The target is RidA, an enamine deaminase from Alphaproteobacteria.

Target sequence: MTDRKITEIRCAEAPPPGGHYAQAVLHGDTLYISGQLGVTKDTPDADTVPIADQMAFALGNIAAIGRVVGAGVDDIVRCTVYVADIAHWDEANRAYAAFFGAHRPARSIVPCGPLHFGALIEIDAVVAVSA

The site spans two helices and their neighbouring loops. Small residues such as G60, A63 and A64 lie along one helix, with F57 and F99 nearby and the charged E13, D53 and R67 around them.

The starting binder was a nanobody, numbered here sequentially along its chain: QVQLQESGGGLVQAGGSLRLSCAASGSIFSRGMMGWYRQAPGKQREFVAISGRSFGHSAGSVKGRFTISRDNAKNTVYLQMNSLEPEDTAVYYCNVFKNGVAYWGQGTQVTVSA

Co-folded model of the target and the binder:
């Protein structure tokens, strides 16, 4: 098996891709997970869904995708957290910290403006995968 | 209509164990995620554990002591709580995510005496 192979990873329990992207790709010992929204296309009134719920949903989907390649939450090395408005920063940070506990991925929180489907949160992740 | 039924709470001495159960109605139990949260008096509700079909993850504050599991055939999620401490005293709520929206149970009281 060569380290140059790029493998598309698919997790049935996470939302399928809604556009021209893979849900995740594995290259070498690194899994790259595409942004996971805090809601779905079918969520009514998405901007009323609490940040804590959106964070748990997005990170839970990241955890589910990582599990396909045998990775756990403690193997997540980086998250980029997009928030629809800077005003969400403190609540997003608290929910993120509650999920991870002592594990501290490298992180950015980026206020980005409106997210797809009215989500308040979107998160991508980079995951270390053991051979 | 969403219905979640928690059970298994009660009074226990420190160091003891409890197993919480949460049954979801079949109409809302999905391939999605179910979780456990707790709220102590005067505190905000805090994350305890979350489970998808193929994974479980417990919050760092309870890692090693609390384990989430699920029985997909019974639409039920469990929280096994070991080595309980008085600080674990709280109302425990389960939830289920449907399309990113969390639906909550009524809660079950867990009281850990010194």
């Amino acid at each position: 098996m060569t380290d140059r192979k790029i493998t598309e990873i698919r997790c049935a329990e996470a939302p399928p891709p809604g556009g021209h992207y893979a849900q995740a790709v594995l290259h070498g010992d690194t899994l790259y997970i595409s942004g996971q929204l805090g809601v779905t296309k079918d969520t009514p009134d998405a901007d009323t869904v609490p940040i804590a719920d959106q964070m748990a949903f997005a990170l839970g989907n990241i955890a589910a995708i990582g599990r396909v390649v045998g990775a756990g939450v403690d193997d997540i090395v980086r998250c980029t957290v997009y928030v629809a408005d800077i005003a969400h920063w403190d609540e997003a940070n608290r929910a993120y910290a509650a999920f991870f506990g002592a594990h501290r991925p490298a992180r950015s929180i980026v206020p980005c403006g409106p997210l797809h489907f009215g989500a308040l949160i979107e998160i991508d992740a980079v995951v270390a995968v053991s051979a | 209509q969403v219905q979640l039924q928690e059970s298994g709470g009660g009074l226990v001495q420190a160091g003891g164990s409890l197993r919480l159960s949460c049954a979801a109605s079949g109409s809302i139990f999905s391939r999605g995620m179910m979780g456990w949260y707790r709220q102590a008096p005067g505190k905000q509700r805090e994350f305890v554990a979350i489970s998808g079909r193929s994974f479980g993850h417990s919050a760092g504050s309870v890692k090693g002591r609390f384990t989430i599991s699920r029985d997909n055939a019974k639409n039920t999620v469990y929280l096994q709580m070991n080595s309980l401490e008085p600080e674990d005293t709280a109302v425990y709520y389960c939830n289920v995510f449907k399309n990113g929206v969390a639906y909550w149970g009524q809660g079950t009281q867990v009281t850990v005496s010194a």

All structures and outcomes below were computed rather than measured, so they are plausible but untested predictions.

## Variant 1: M33Y and F55W

After M33Y in CDR1 and F55W in CDR2, the binder showed a predicted gain in affinity over the starting design. M33 had rested against target F57 and G60. Tyrosine kept both, reached E13, N61 and A64, and hydrogen-bonded to N61 and the E13 backbone. W55 kept phenylalanine's contacts with target G60, A63, A64 and R67 and added a hydrogen bond to E13, though binder S54 lost its own.

Rings bearing a polar group probably suit this patch, covering small residues while bonding to their polar neighbours. Both substitutions were carried forward, their separate contributions unknown.

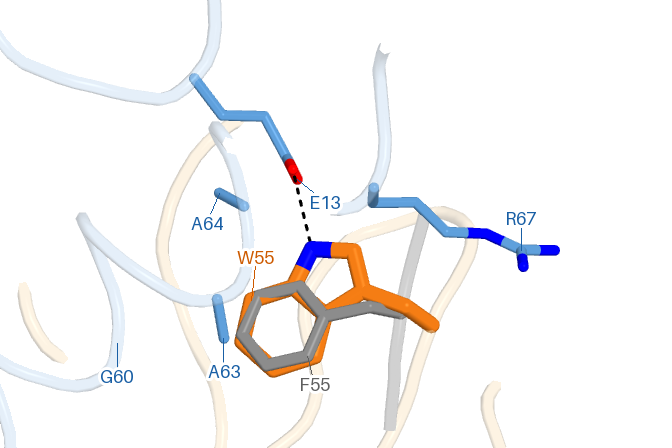
F55W beside target E13, G60, A63, A64 and R67, with the old side chain gray, the new one orange and the target's residues blue. Throughout, dashed lines are the polar contacts of just the one model drawn; the description keeps to bonds found in a majority of the models.

## Variant 2: Y33T and S58A

When Y33T and S58A were applied, binding was predicted to weaken relative to the best design so far. Threonine only grazed target G60, apparently too short to replace tyrosine's packing and hydrogen bonds. In CDR2, A58 gave up serine's faint touch on target F99. Binder W55 also lost target G60, and binder H57 lost its hold on F99.

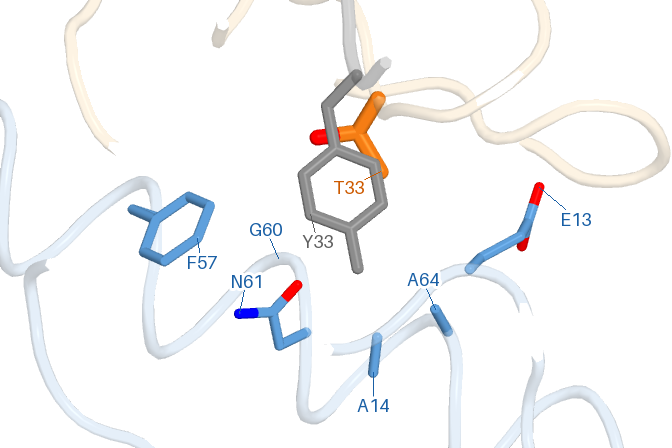
Y33T with target E13, F57, G60, N61 and A64.

## Variant 3: Y33V and G100E

The variant combining Y33V and G100E was predicted to bind far more loosely than the best design so far. It could not be placed reliably on the target. Valine lacks tyrosine's reach and hydroxyl. In CDR3, G100 had skimmed target V39, T40, T43, V49 and F57, where a long, charged glutamate may not fit.

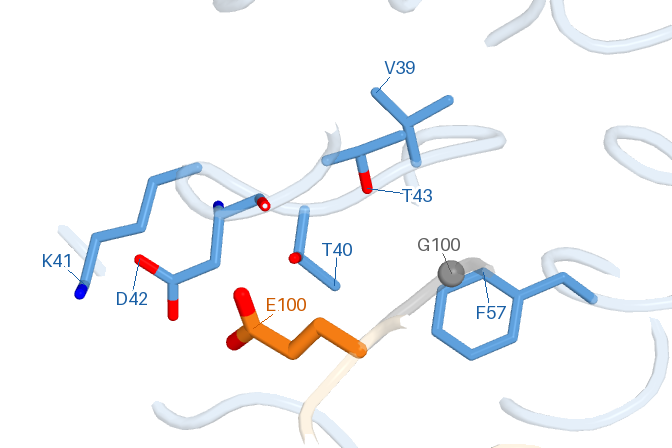
G100E laid onto the earlier pose, near target V39, T40, D42, T43 and F57.

## Variant 4: W55L and A59L

After W55L and A59L, both in CDR2, predicted affinity fell far below that of the best design so far. No dependable binding position emerged. Leucine offers neither tryptophan's broad face against the target helix nor its hydrogen bond to E13. A59 had sat just within reach of target A98 and F99, so added bulk there may also have mattered.

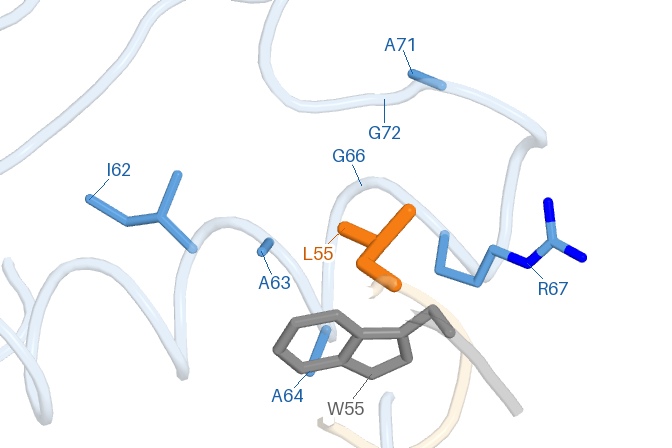
W55L laid onto the earlier pose, near target A63, A64 and R67.

## Variant 5: R31S and A59R

With R31S and A59R applied, the binder's grip was expected to weaken. CDR1 position 31 made no lasting contact as either residue, and R59 brushed target A98 and F99 just as alanine had. Binder Y33 lost its packing against target E13, but the contacts otherwise leave this decline unexplained.

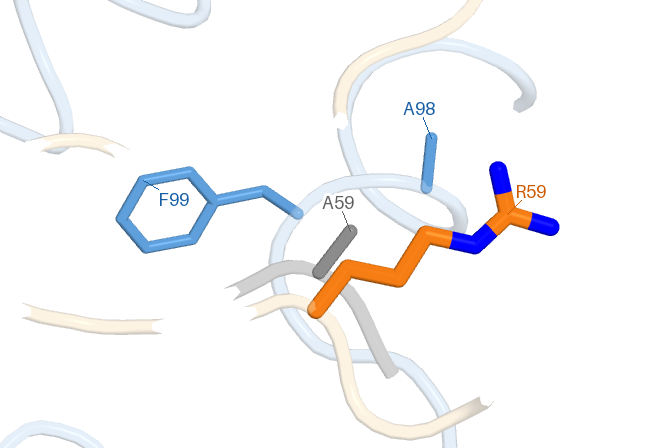
A59R with target A98 and F99.

## Variant 6: S54T and F97G

Pairing S54T with F97G gave a looser predicted binder than the best design so far. In CDR2, threonine turned a marginal contact with target R67 into a backbone hydrogen bond, while binder N99 rearranged its contacts with target T40. However, the F97 ring in CDR3 had lain against target D53, A56 and F57, and glycine engaged none of them. Losing that cover probably outweighed the new bond.

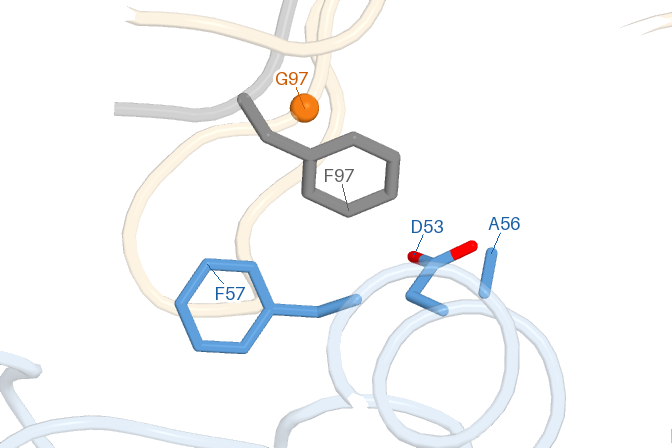
F97G with target D53, A56 and F57.

## Variant 7: G52I and H57P

After G52I and H57P in CDR2, the binder showed a large predicted loss of affinity. Its placement became uncertain. G52 had passed close to target E13, perhaps leaving little room for a branched side chain. H57 had contacted target V73 and F99 and hydrogen-bonded to the F99 backbone. Proline cannot supply that bond and may also distort the loop.

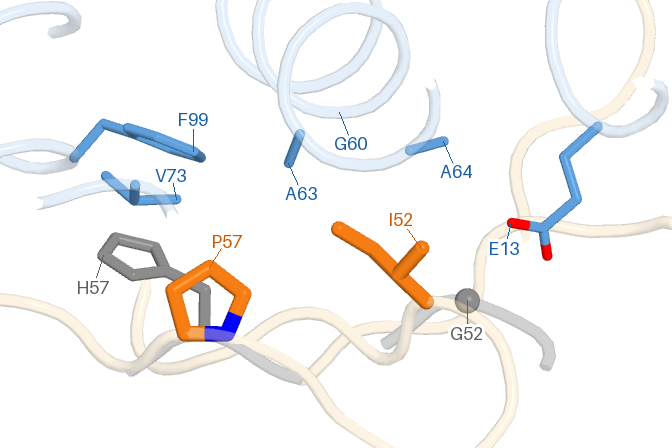
H57P and G52I laid onto the earlier pose, near target E13, A63, V73 and F99.

## Variant 8: W55H and H57E

When W55H and H57E were introduced, binding was predicted to weaken sharply. The model found no convincing complex. Histidine can donate a hydrogen bond, but would cover less of the target helix than W55 did. Glutamate would bring a charge beside the nonpolar target V73 and F99, plausibly a poor match.

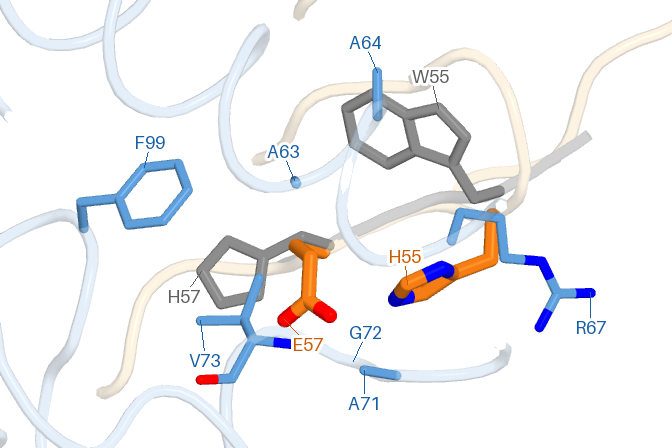
W55H and H57E laid onto the earlier pose, near target A64, R67, V73 and F99.

## Variant 9: Y33R and F97I

The variant carrying Y33R and F97I was a far looser predicted binder than the best design so far. Its position on the target was unresolved. Arginine might seem a natural partner for target E13, but it lacks the ring that tyrosine laid over G60 and A64. Isoleucine removed another ring, the one facing target A56 and F57. Either loss could be responsible.

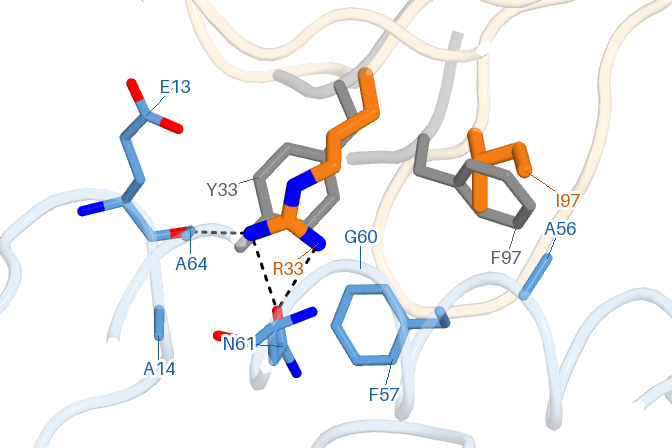
Y33R and F97I with target E13, A56, F57, G60, N61 and A64.

## Variant 10: Y33D and H57Y

After Y33D and H57Y, predicted affinity dropped steeply. No trustworthy pose was found. Aspartate would put a short, negative side chain near target E13, inviting repulsion while giving up tyrosine's packing. Y57 is bulkier than the histidine that fitted beside target V73 and F99, though its own effect could not be separated.

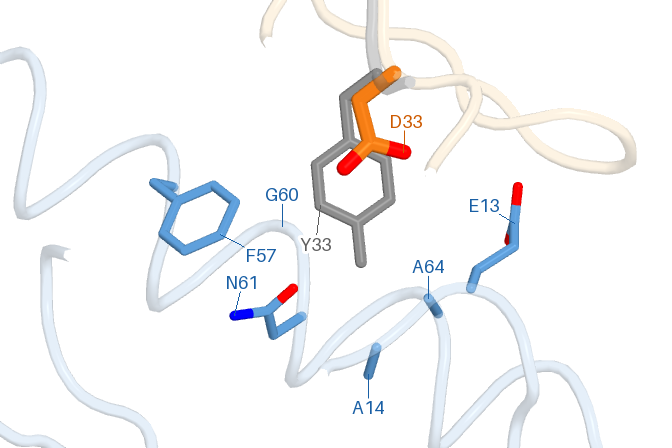
Y33D laid onto the earlier pose, near target E13, F57, G60 and N61.

## Variant 11: H57F and A102Y

With H57F and A102Y in place, binding was expected to weaken greatly. The new phenylalanine still met target V73 and F99, but without histidine's hydrogen bond. In CDR3, Y102 pressed against target D53 and bonded to its backbone, where alanine had made only slight contact. Meanwhile, binder F97 lost target D53 and A56, and W55 lost G60. The larger rings may have displaced their neighbours, costing more than they added.

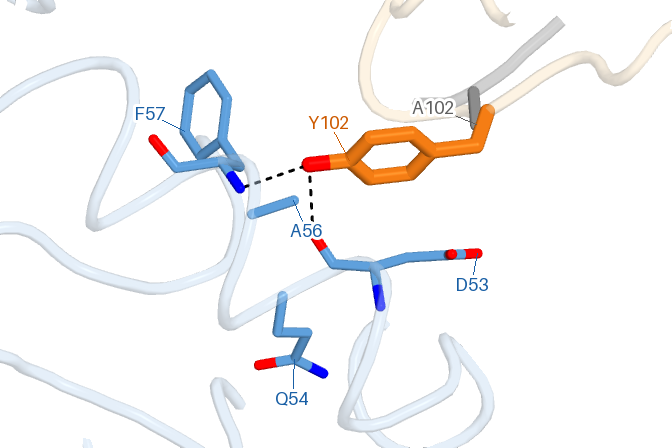
A102Y with target D53, Q54, A56 and F57.

## Variant 12: S54Q and H57I

Combining S54Q and H57I produced a tighter predicted binder than the best design so far. Q54 made no persistent contact, where serine had grazed target R67. Isoleucine left target V73 and F99, giving up histidine's hydrogen bond, and settled against A63 and R67.

The surrounding interface shifted too. Binder F47 gained a backbone-to-backbone hydrogen bond with target A98, and I50 met G60. W55 traded packing against G60 and A63 for E13, while Y33 lost its E13 packing but kept its hydrogen bonds. A compact, branched side chain may suit A63 and the nonpolar stem of R67, although neither substitution was tested alone. Both were carried forward.

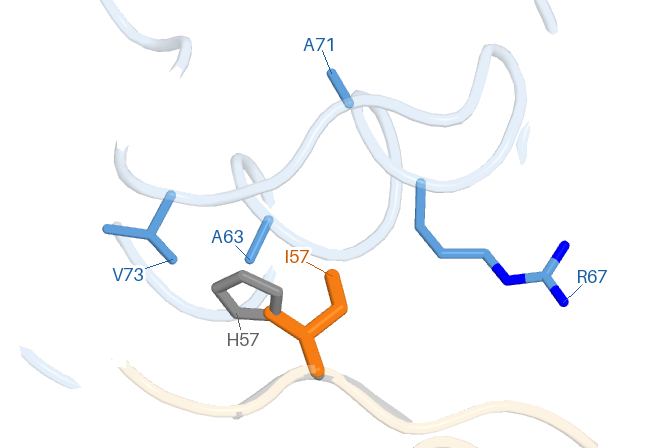
H57I with the old binder laid onto the new pose, near target A63, R67, A71 and V73.

## Variant 13: Y33E and I50F

After Y33E and I50F, the binder showed a large predicted loss relative to the new best design. Glutamate only skimmed target E13 and N61, losing tyrosine's hydrogen bonds and its cover over G60 and A64. In CDR2, F50 touched target G60 just as isoleucine had. The likelier cause was therefore position 33, where an acid now faced the acidic E13.

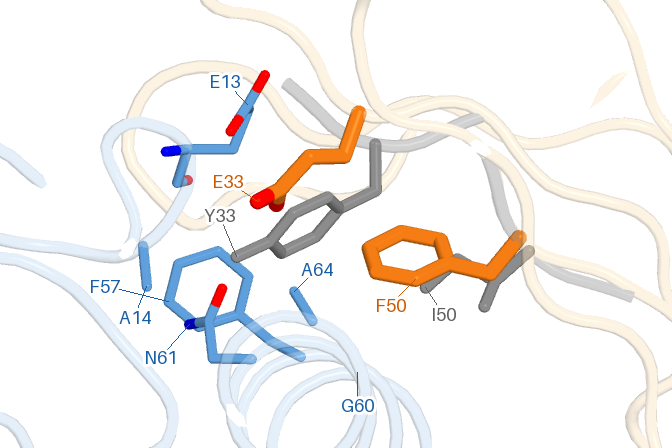
Y33E and I50F with target E13, G60, N61 and A64.

## Variant 14: I50N and R53E

When I50N and R53E were applied in CDR2, binding was predicted to weaken severely. The binder had no well-defined position. Asparagine would replace the nonpolar contact with target G60 with a polar group. R53 had made a backbone hydrogen bond to target E13, and reversing its charge could repel that glutamate.

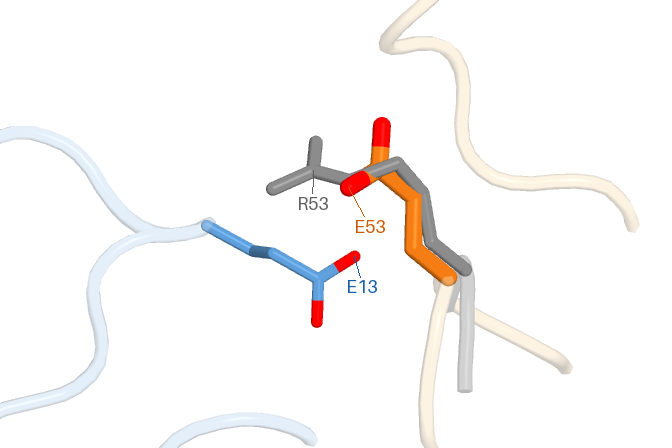
R53E laid onto the earlier pose, beside target E13.

## Variant 15: G52N and N99V

The variant with G52N and N99V was expected to bind far more loosely than the best design so far. It could not be positioned with confidence. Asparagine added bulk where G52 had passed close to target E13. In CDR3, N99 had rested against target D42 and made a backbone hydrogen bond to T43. Valine, nonpolar and branched near the backbone, may fit that polar loop poorly.

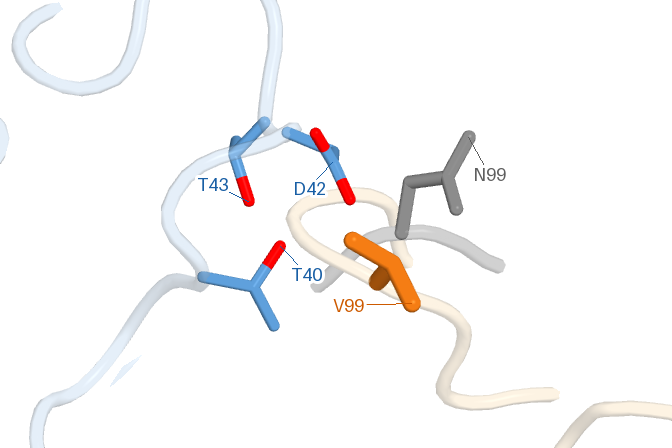
N99V laid onto the earlier pose, near target T40, D42 and T43.

## Variant 16: F97H and G100D

After F97H and G100D in CDR3, predicted affinity fell far below that of the best design so far. No reliable complex emerged. Histidine is a smaller, more polar partner for target A56 and F57 than phenylalanine. Aspartate would push a charge towards target G38, T40, T43, V49 and F57, which glycine had only brushed.

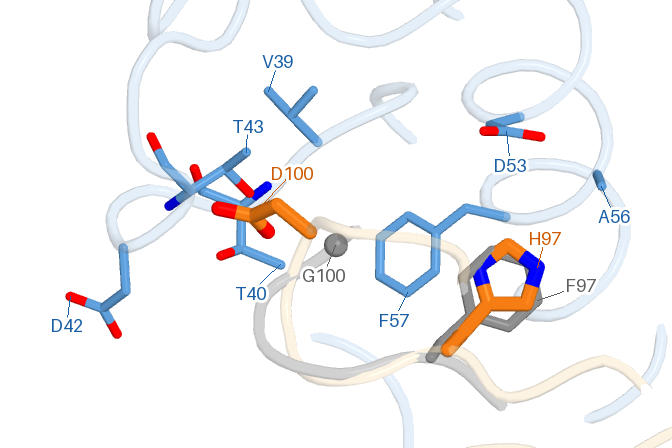
G100D and F97H laid onto the earlier pose, near target T40, T43, A56 and F57.

## The final design

The best design overall was variant 12, carrying M33Y, S54Q, F55W and H57I. It was predicted to bind far better than the start, with a confidently modelled interface.

Final sequence: QVQLQESGGGLVQAGGSLRLSCAASGSIFSRGYMGWYRQAPGKQREFVAISGRQWGISAGSVKGRFTISRDNAKNTVYLQMNSLEPEDTAVYYCNVFKNGVAYWGQGTQVTVSA

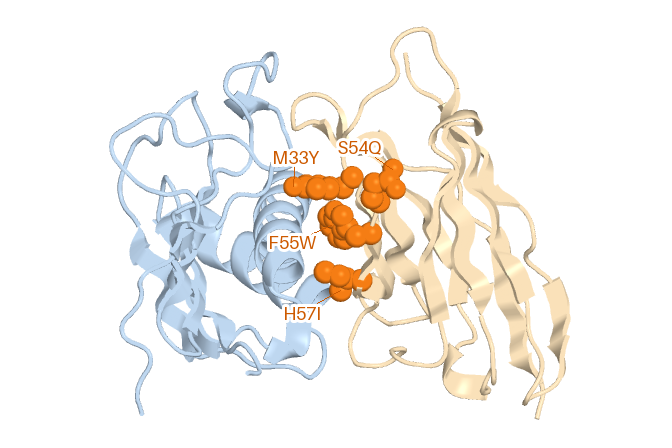
The final complex, with the target pale blue, the binder pale orange and side chains that differ from the start as orange spheres.

## What this target wants

The predictions favor broad rings over the target helix's small residues. Binder Y33 covered G60 and A64 while bonding to N61 and E13, W55 covered A64 and R67 while bonding to E13, and F97 lay against A56 and F57. Compact nonpolar side chains filled in around them, with I50 at G60 and I57 at A63 and R67.

Polar contacts completed the modelled interface: binder R53 with target E13, N99 with T43, and framework residues F47 and W104 with the A98 backbone and D53, respectively.

Because substitutions came in pairs, the warnings are inferences. The predictions favor keeping the rings at binder positions 33, 55 and 97, the glycines at 52 and 100, and a small residue at 102. They argue against acids facing target E13, and against new hydrogen bonds that come at the expense of existing packing.